# Mutations in a minibinder against a plasmid pRiA4b Orf3-like domain protein

The target was the plasmid pRiA4b Orf3-like domain-containing protein from a Bacteroidota bacterium.

Target sequence: MIYTFRLISTEADDFVRDMEIGAGNSFLTFHTGIQKALRYDPSQLASFFLCDNEWNRLKEITLLDMYGEEKMHTLTMQEAIISHYVSSKGDKLQYLFDFFSDRALFIELVDTEPAGDPLAPPFVIREKGIPPQQIVMDVLSGDVQDFAETDNDDDIDDEDLLIDPDDLERL

Starting binder sequence: SRRLSREELLRMRRIQFMLQFNTRLARKLRRSDGPPNRELAEKVFERAVEEFESTEYGEFVDFARENADTIVAVILAQ

Predicted structure:
């Protein structure tokens, strides 16, 4: 079974991606497919959310379990199979790609094809518009991006600069 | 702003650590000779762990190790 997902953004009105993927793939495979399709930096973190028909976030499927052992039953992208959580046209997901600013893509299952390879890799069948910037240039986001661009050797002489602690100070 | 629990604070610190760690790992792989592979990524991963052990993020290096397979898989998938 092949699923076709439509990816849209509230930040970029002309942005649309229709992506085919085998329904037997993990959400990790879906994540890496999105990263490649949008040319997002794979060093960044992400999560999926299962949503209801009103786009309310229900269940998180996280790339890494950032709560650790303190929060039980965290569902990870590597262990979660797409067809176990998504089965009906109109089923909705969000893809959180910016945790600090809570920026996400909105994803809907728009088509199913029973006669496809359930492990078919992600494949974009429709492209329109420019994706939202993964990293927004401000004081906090710019610091992370600058570190990635300025290092050009294998040896790290000193610790790289840390992210601006403005968000941490609220903690 | 709302109050954050101890758990939410720890989560935020883990996110910040992982962003710094992943950026350094990806940079090291990009600068390495030849195409990246699992063996090279694992070697570069251990170098990054060693560099972070002596920083303010030293308490999080075990978290990176526990998640090494996922981290390496994502970075290599590009």

All structures and binding changes described here were predicted by computation, and none was measured.

## Trial 1: Ile75 to Arg and Ala77 to Ile

Mutating Ile75 to Arg and Ala77 to Ile was likely to be very detrimental to binding relative to the parent (the best design so far, here the starting binder). In the binder's third helix, Ile75 had packed against target Pro42 and Ala77 against target Thr32. The variant had no reliable bound structure. Added charge or bulk may have spoiled these contacts, but the mutations were not separated. Neither was kept.

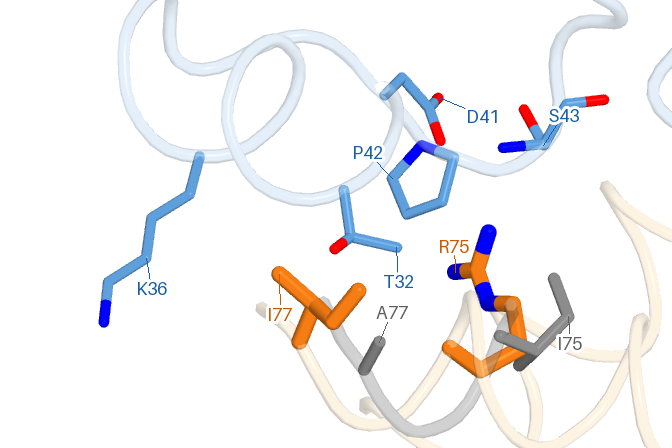
Ile75 to Arg and Ala77 to Ile near target Thr32 and Pro42, with old side chains in gray, new ones in orange and target residues in blue. The close-ups each come from a single predicted structure, whose polar contacts are dashed; the text counts only contacts that most of the models share.

## Trial 2: Arg11 to Tyr

The predicted effect of Arg11 to Tyr on binding was positive. Arg11, in the first helix, had lain against target Met66 and Tyr67. Tyrosine retained the Met66 contact, reached target Phe99 and hydrogen-bonded to target Glu60. A ring with a hydroxyl group plausibly suited this mix of nonpolar and acidic neighbors. The binder also shifted, and its Asn67 gained a hydrogen bond to the backbone of target Asp65. This variant became the parent.

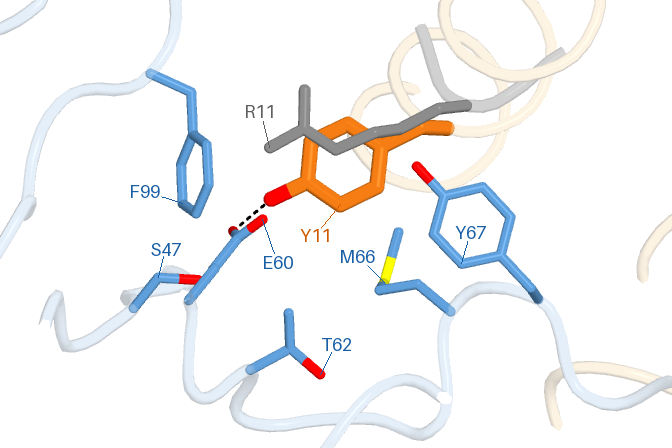
Arg11 to Tyr with target Glu60, Met66, Tyr67 and Phe99.

## Trial 3: Leu4 to Gly and Ile15 to Leu

The variant with Leu4 to Gly and Ile15 to Leu looked like a worse binder than the parent in the prediction. Glycine gave up the packing of loop residue Leu4 against target Leu168 and Glu169. Leu15 touched the same hydrophobic target residues as Ile15: Leu45, Met66, Phe99 and Phe100. The lost loop contact was the more visible change, although a poorer fit at position 15 could not be excluded. Both mutations were dropped.

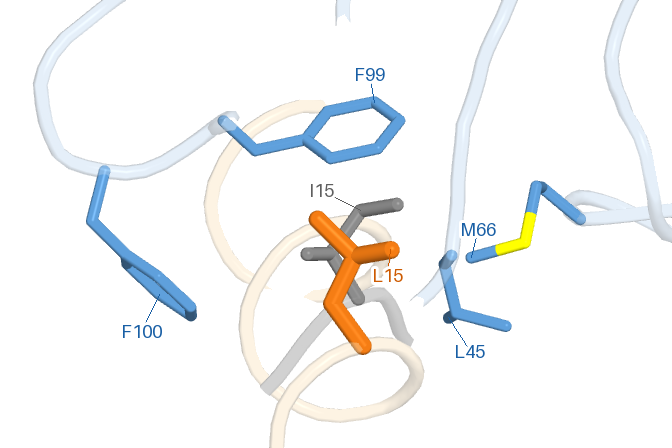
Ile15 to Leu among target Leu45, Met66, Phe99 and Phe100.

## Trial 4: Leu9 to Tyr, Gln16 to Met and Arg31 to Gly

With Leu9 to Tyr, Gln16 to Met and Arg31 to Gly, the modelled complex weakened. All lay in the first helix. Gln16 had hydrogen-bonded to the backbone of target Leu161 and Ile163, which methionine's side chain cannot do, and Met16 packed against target Phe100 and Val144 instead. Tyr9 only grazed target Ile163, whereas Leu9 had rested on target Leu168. Gly31 lost the contact with target Asp151. Any of these could have contributed, and the parent was retained.

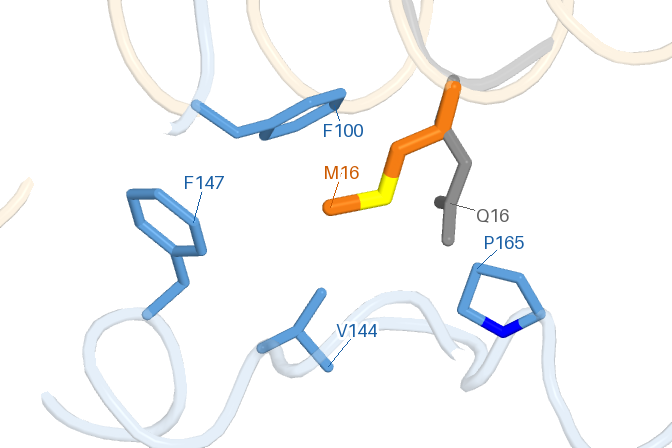
Gln16 to Met near target Phe100 and Val144, with the old binder overlaid on the new pose.

## Trial 5: Leu9 to Met and Val74 to Arg

Leu9 to Met with Val74 to Arg was expected to harm binding severely. Leu9 had contacted target Leu168, and Val74, in the third helix, had sat against target Pro42. No dependable complex was obtained. Placing a long, charged side chain at a small nonpolar contact seemed the more disruptive change, but it was not tested alone. Neither mutation was carried forward.

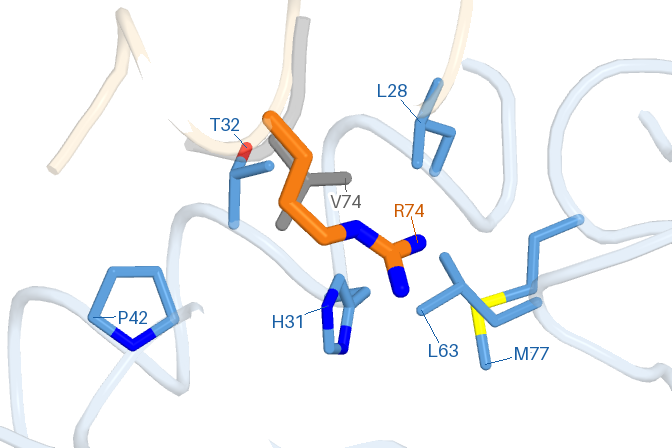
Val74 to Arg near target His31, Thr32 and Pro42, with the variant overlaid on the parent's pose.

## Trial 6: Asn22 to Gly and Lys43 to Arg

The computed effect of Asn22 to Gly with Lys43 to Arg was positive. Asn22, in the first helix, had hydrogen-bonded to the backbone of target Ser43, whereas Gly22 bonded to Ser43 through its own backbone. As the binder shifted, its Thr23 gained a hydrogen bond to target Gln44 and its Ile71 met target Leu64. Binder position 43, in the second helix, made no stable target contact before or after. Glycine may have allowed a closer approach, though its contribution was not isolated. Both mutations entered the parent.

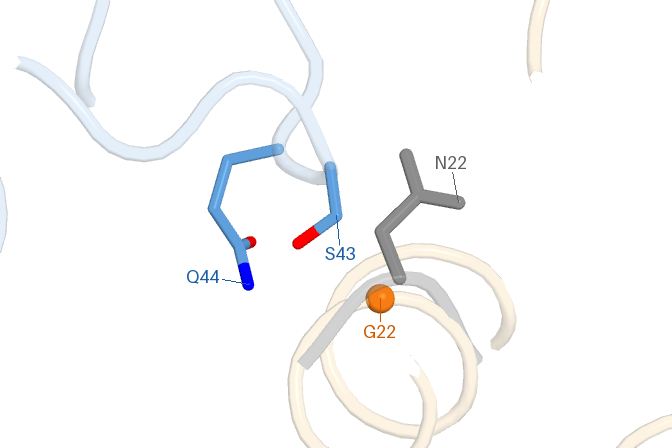
Asn22 to Gly beside target Ser43 and Gln44, with the old binder overlaid on the new pose.

## Trial 7: Tyr11 to Arg and Thr23 to Ser

The variant with Tyr11 to Arg and Thr23 to Ser appeared, by prediction, to bind less well than the parent. Ser23 preserved the hydrogen bond to target Gln44. Arg11 packed against target Met66 and Tyr67 and hydrogen-bonded to the latter, but lost target Glu60. Binder Asn67 also lost its bond to target Asp65. This agreed with the preference for tyrosine in trial 2, although serine may have contributed. The parent was unchanged.

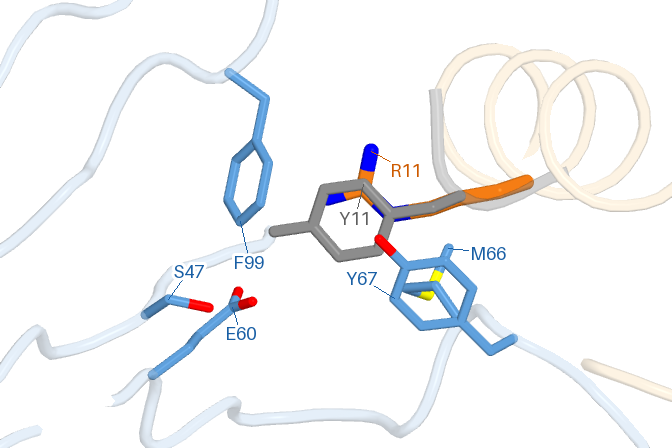
Tyr11 to Arg with target Glu60, Met66 and Tyr67.

## Trial 8: Leu25 to Gly and Asp33 to Leu

Owing to Leu25 to Gly and Asp33 to Leu, the predicted complex weakened sharply. Leu25 had packed against target Ser43, while Asp33 lay in a binder loop without a lasting target contact. The variant could not be placed reliably on the target. Glycine removed a packing side chain and may have destabilized the first helix, and leucine may have disturbed the loop. Both were discarded.

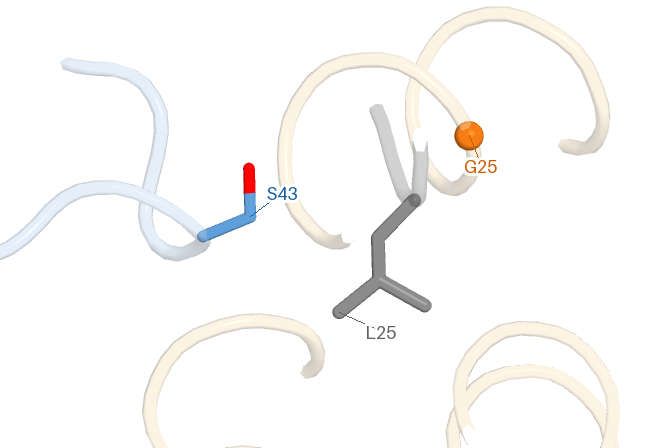
Leu25 to Gly beside target Ser43, with the variant overlaid on the parent's pose.

## Trial 9: Gln20 to Met and Ala26 to Arg

Gln20 to Met with Ala26 to Arg was likely to be neutral for binding. Gln20 had made no persistent contact, and Met20 reached target Asp158 and Leu162. Ala26 had only brushed target Asp41 and Ser43, whereas Arg26 formed salt bridges with target Asp41 and Asp153. However, binder Gln16 and Leu19 left target Phe100, and binder Arg14 stopped packing against target Met66. Gains and losses may have cancelled, and the parent was kept.

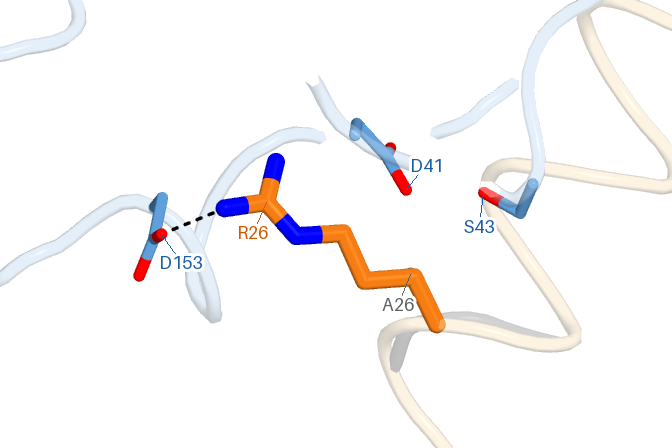
Ala26 to Arg with target Asp41, Ser43 and Asp153, with the old binder overlaid on the new pose.

## Trial 10: Met18 to Gln and Thr70 to Asp

The predicted effect of Met18 to Gln with Thr70 to Asp was strongly negative. Met18 had packed against target Leu45 and Leu64, and Thr70 against target Leu63 and Leu64, so the first and third helices converged on the same leucine patch. No credible binding mode emerged for the variant. Burying an amide or a carboxylate against leucines was probably costly, since neither could find a hydrogen-bonding partner in those side chains. Neither mutation was retained.

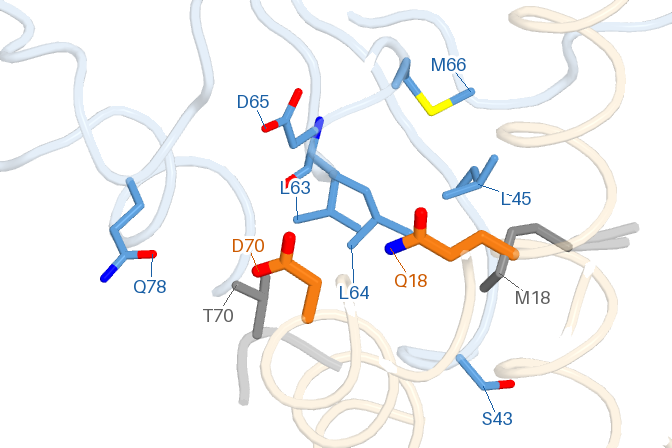
Met18 to Gln and Thr70 to Asp near target Leu45, Leu63 and Leu64, with the variant overlaid on the parent's pose.

## Trial 11: Ala26 to Val

The Ala26 to Val variant looked like a worse binder than the parent in the model. Valine pressed against target Ser43, which alanine had only skimmed. Binder Gly22 lost its hydrogen bond to Ser43, and binder Val74 left target Thr32. Size alone was an unlikely explanation, because the variant containing Arg26 had been tolerated. Branching near the backbone may instead have displaced the helix from this target loop. Ala26 stayed.

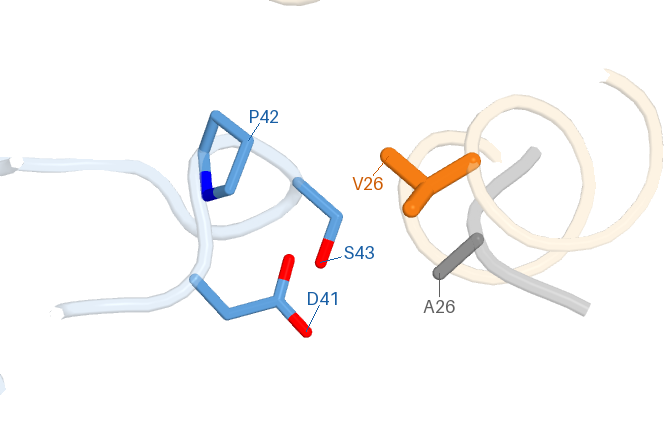
Ala26 to Val beside target Asp41, Pro42 and Ser43.

## Trial 12: Tyr11 to Arg, Met12 to Arg and Glu66 to Lys

Following Tyr11 to Arg, Met12 to Arg and Glu66 to Lys, the computed complex weakened. The binder adopted a different pose, in which Arg11 exchanged tyrosine's contacts for a hydrogen bond to the backbone of target Met66. Binder positions 12 and 66 had previously lacked steady contacts. Arg12 now lay against target Leu45 and Phe99 and paired with target Glu60, while Lys66 paired with target Asp65. The salt bridges apparently did not compensate for the lost tyrosine and the rearrangement. None of the mutations was kept.

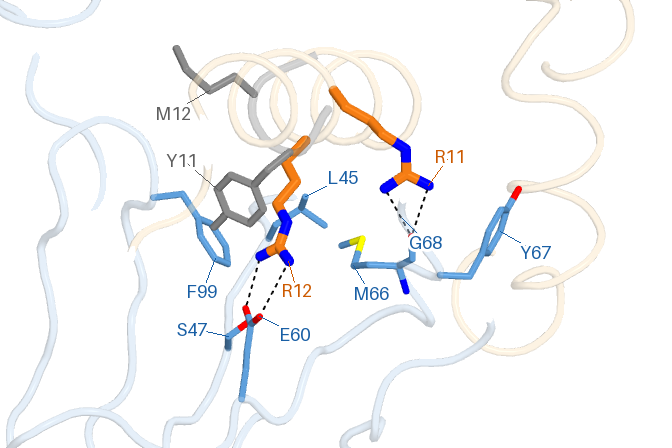
Tyr11 to Arg and Met12 to Arg near target Leu45, Glu60, Met66 and Phe99, with the old binder overlaid on the new pose.

## Trial 13: Ala26 to Leu

Ala26 to Leu was likely to be detrimental to binding. Leucine replaced alanine's marginal contacts with packing against target Pro42 and Ser43. As with valine, the binder shifted and its Val74 lost target Thr32. Both results suggested that a branched hydrophobic residue fitted poorly against this largely polar loop, even though it added local contact. The parent was retained.

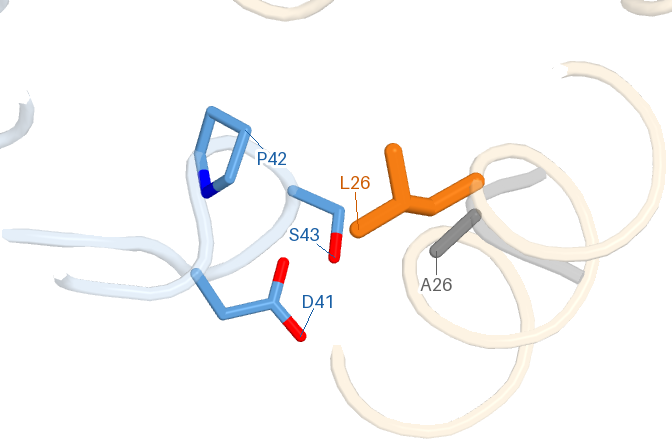
Ala26 to Leu beside target Asp41, Pro42 and Ser43.

## Trial 14: Thr23 to Glu and Gln78 to Ala

The modelled effect of Thr23 to Glu with Gln78 to Ala was strongly negative. Thr23 had hydrogen-bonded to target Gln44, and the binder's terminal Gln78 had rested on target Pro42. The variant yielded no trustworthy complex. Glutamate brought length and negative charge toward an acidic target, while alanine shortened the side chain that met Pro42. Either could have been responsible, and both were dropped.

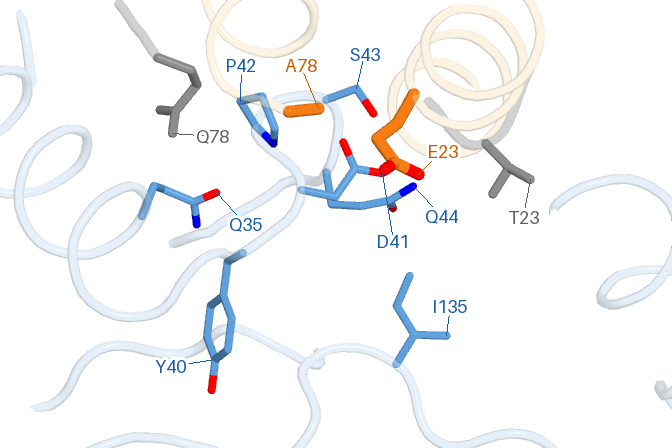
Thr23 to Glu and Gln78 to Ala near target Pro42 and Gln44, with the variant overlaid on the parent's pose.

## Trial 15: Tyr11 to His, Leu19 to Glu and Glu56 to Thr

The variant with Tyr11 to His, Leu19 to Glu and Glu56 to Thr was predicted to be a much worse binder than the parent. Tyr11 had bonded to target Glu60, Leu19 had packed against target Phe100, and loop residue Glu56 had no consistent contact. The bound arrangement was left uncertain. A carboxylate facing phenylalanine was a plausible cause, as was histidine's shorter reach. None was carried forward.

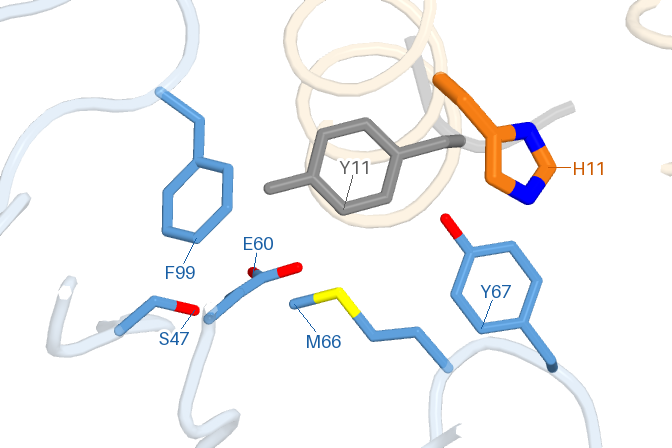
Tyr11 to His with target Glu60, Met66 and Tyr67.

## Trial 16: Met12 to Arg

Owing to Met12 to Arg alone, the predicted complex weakened greatly. Met12 had no stable target contact in the parent and the variant had no reliable pose, so the contacts did not explain the result. Arg12 had accompanied a different pose and a smaller loss in trial 12, which suggested that it conflicted with the parent's binding mode. Met12 was kept.

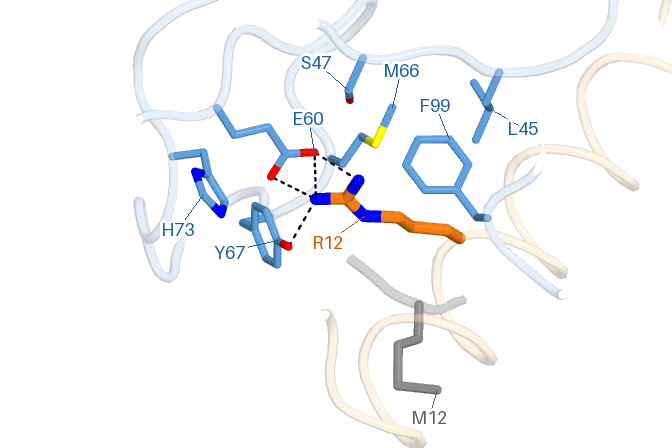
Met12 to Arg near target Leu45, Glu60 and Phe99.

## Trial 17: Leu25 to Ile, Ala26 to Gly and Arg27 to Gln

Leu25 to Ile, Ala26 to Gly and Arg27 to Gln together were likely to benefit binding. Local contacts changed little: Ile25 still packed against target Ser43, Gly26 grazed target Asp41 and Ser43, and Gln27 lightly touched target Val144 as well as Ala148. The binder shifted, however, bringing its Leu19 onto target Val139. Its Gln20 met target Leu140 and hydrogen-bonded to the backbone of target Ser141. These contacts may have explained the gain, but no single mutation could be credited. The variant became the parent.

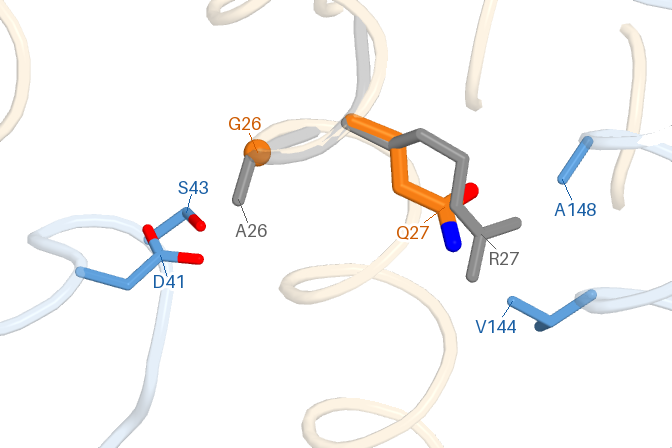
Ala26 to Gly and Arg27 to Gln with target Asp41, Ser43, Val144 and Ala148, with the old binder overlaid on the new pose.

## Trial 18: Glu66 to Lys

The predicted effect of Glu66 to Lys was neutral. Binder Glu66, in the third helix, had lain near the like-charged target Glu69, and lysine turned this into a salt bridge. Meanwhile, binder Gln20 lost its packing against target Leu140 and its bond to the Ser141 backbone, and binder Glu7 left target Met72. These losses may have offset the better charge pairing. The mutation was not adopted.

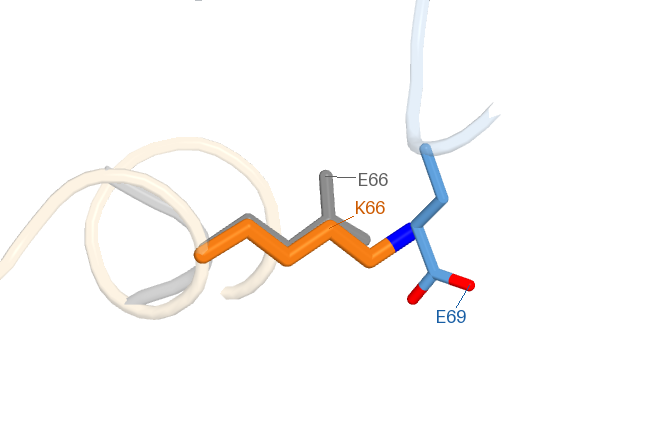
Glu66 to Lys beside target Glu69, with the old binder overlaid on the new pose.

## The best design

The best design came from trial 17 and carried Arg11 to Tyr, Asn22 to Gly, Leu25 to Ile, Ala26 to Gly, Arg27 to Gln and Lys43 to Arg. It was predicted to bind far better than the starting binder, with a confidently modelled interface.

Final binder sequence: SRRLSREELLYMRRIQFMLQFGTRIGQKLRRSDGPPNRELAERVFERAVEEFESTEYGEFVDFARENADTIVAVILAQ

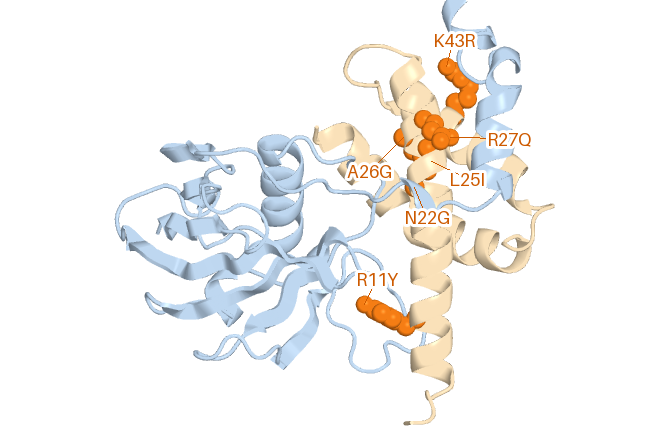
The final complex, with the target in pale blue, the binder in pale orange and side chains that differ from the start as orange spheres.

## What the predictions favored for this target

The predictions favored a nonpolar center formed by the binder's first and third helices. Ile15, Met18, Leu19, Phe63 and Ile71 covered target Leu45, Leu64, Met66, Phe99 and Phe100, supported by the small, uncharged Thr70. Binder Val74 and Ala77 supplied compact side chains against the target surface around Thr32 and Pro42.

Hydrogen bonds surrounded this center. Tyrosine at binder position 11, the only improvement isolated to one mutation, combined packing on target Met66 with a bond to target Glu60. Binder Gly22 and Thr23 bonded to target Ser43 and Gln44, Gln20 to the target segment from Val139 to Ser141, and Arg14 and Asn67 to the target backbone at Met66 and Asp65. Glycine at binder positions 22 and 26, with a packing side chain retained at 25, was favored beside target Ser43, though only in combined mutations. Binder Arg24, Arg30 and Arg31 paired with target Asp151 or Asp41.

The predictions disfavored arginine at binder position 12 and valine or leucine at 26. Variants that put charged or more polar residues at 18, 19, 70, 74 or 75, or glutamate at 23, also fared very poorly, although each carried other mutations. New salt bridges brought no predicted gain when existing packing and hydrogen bonds were lost alongside them.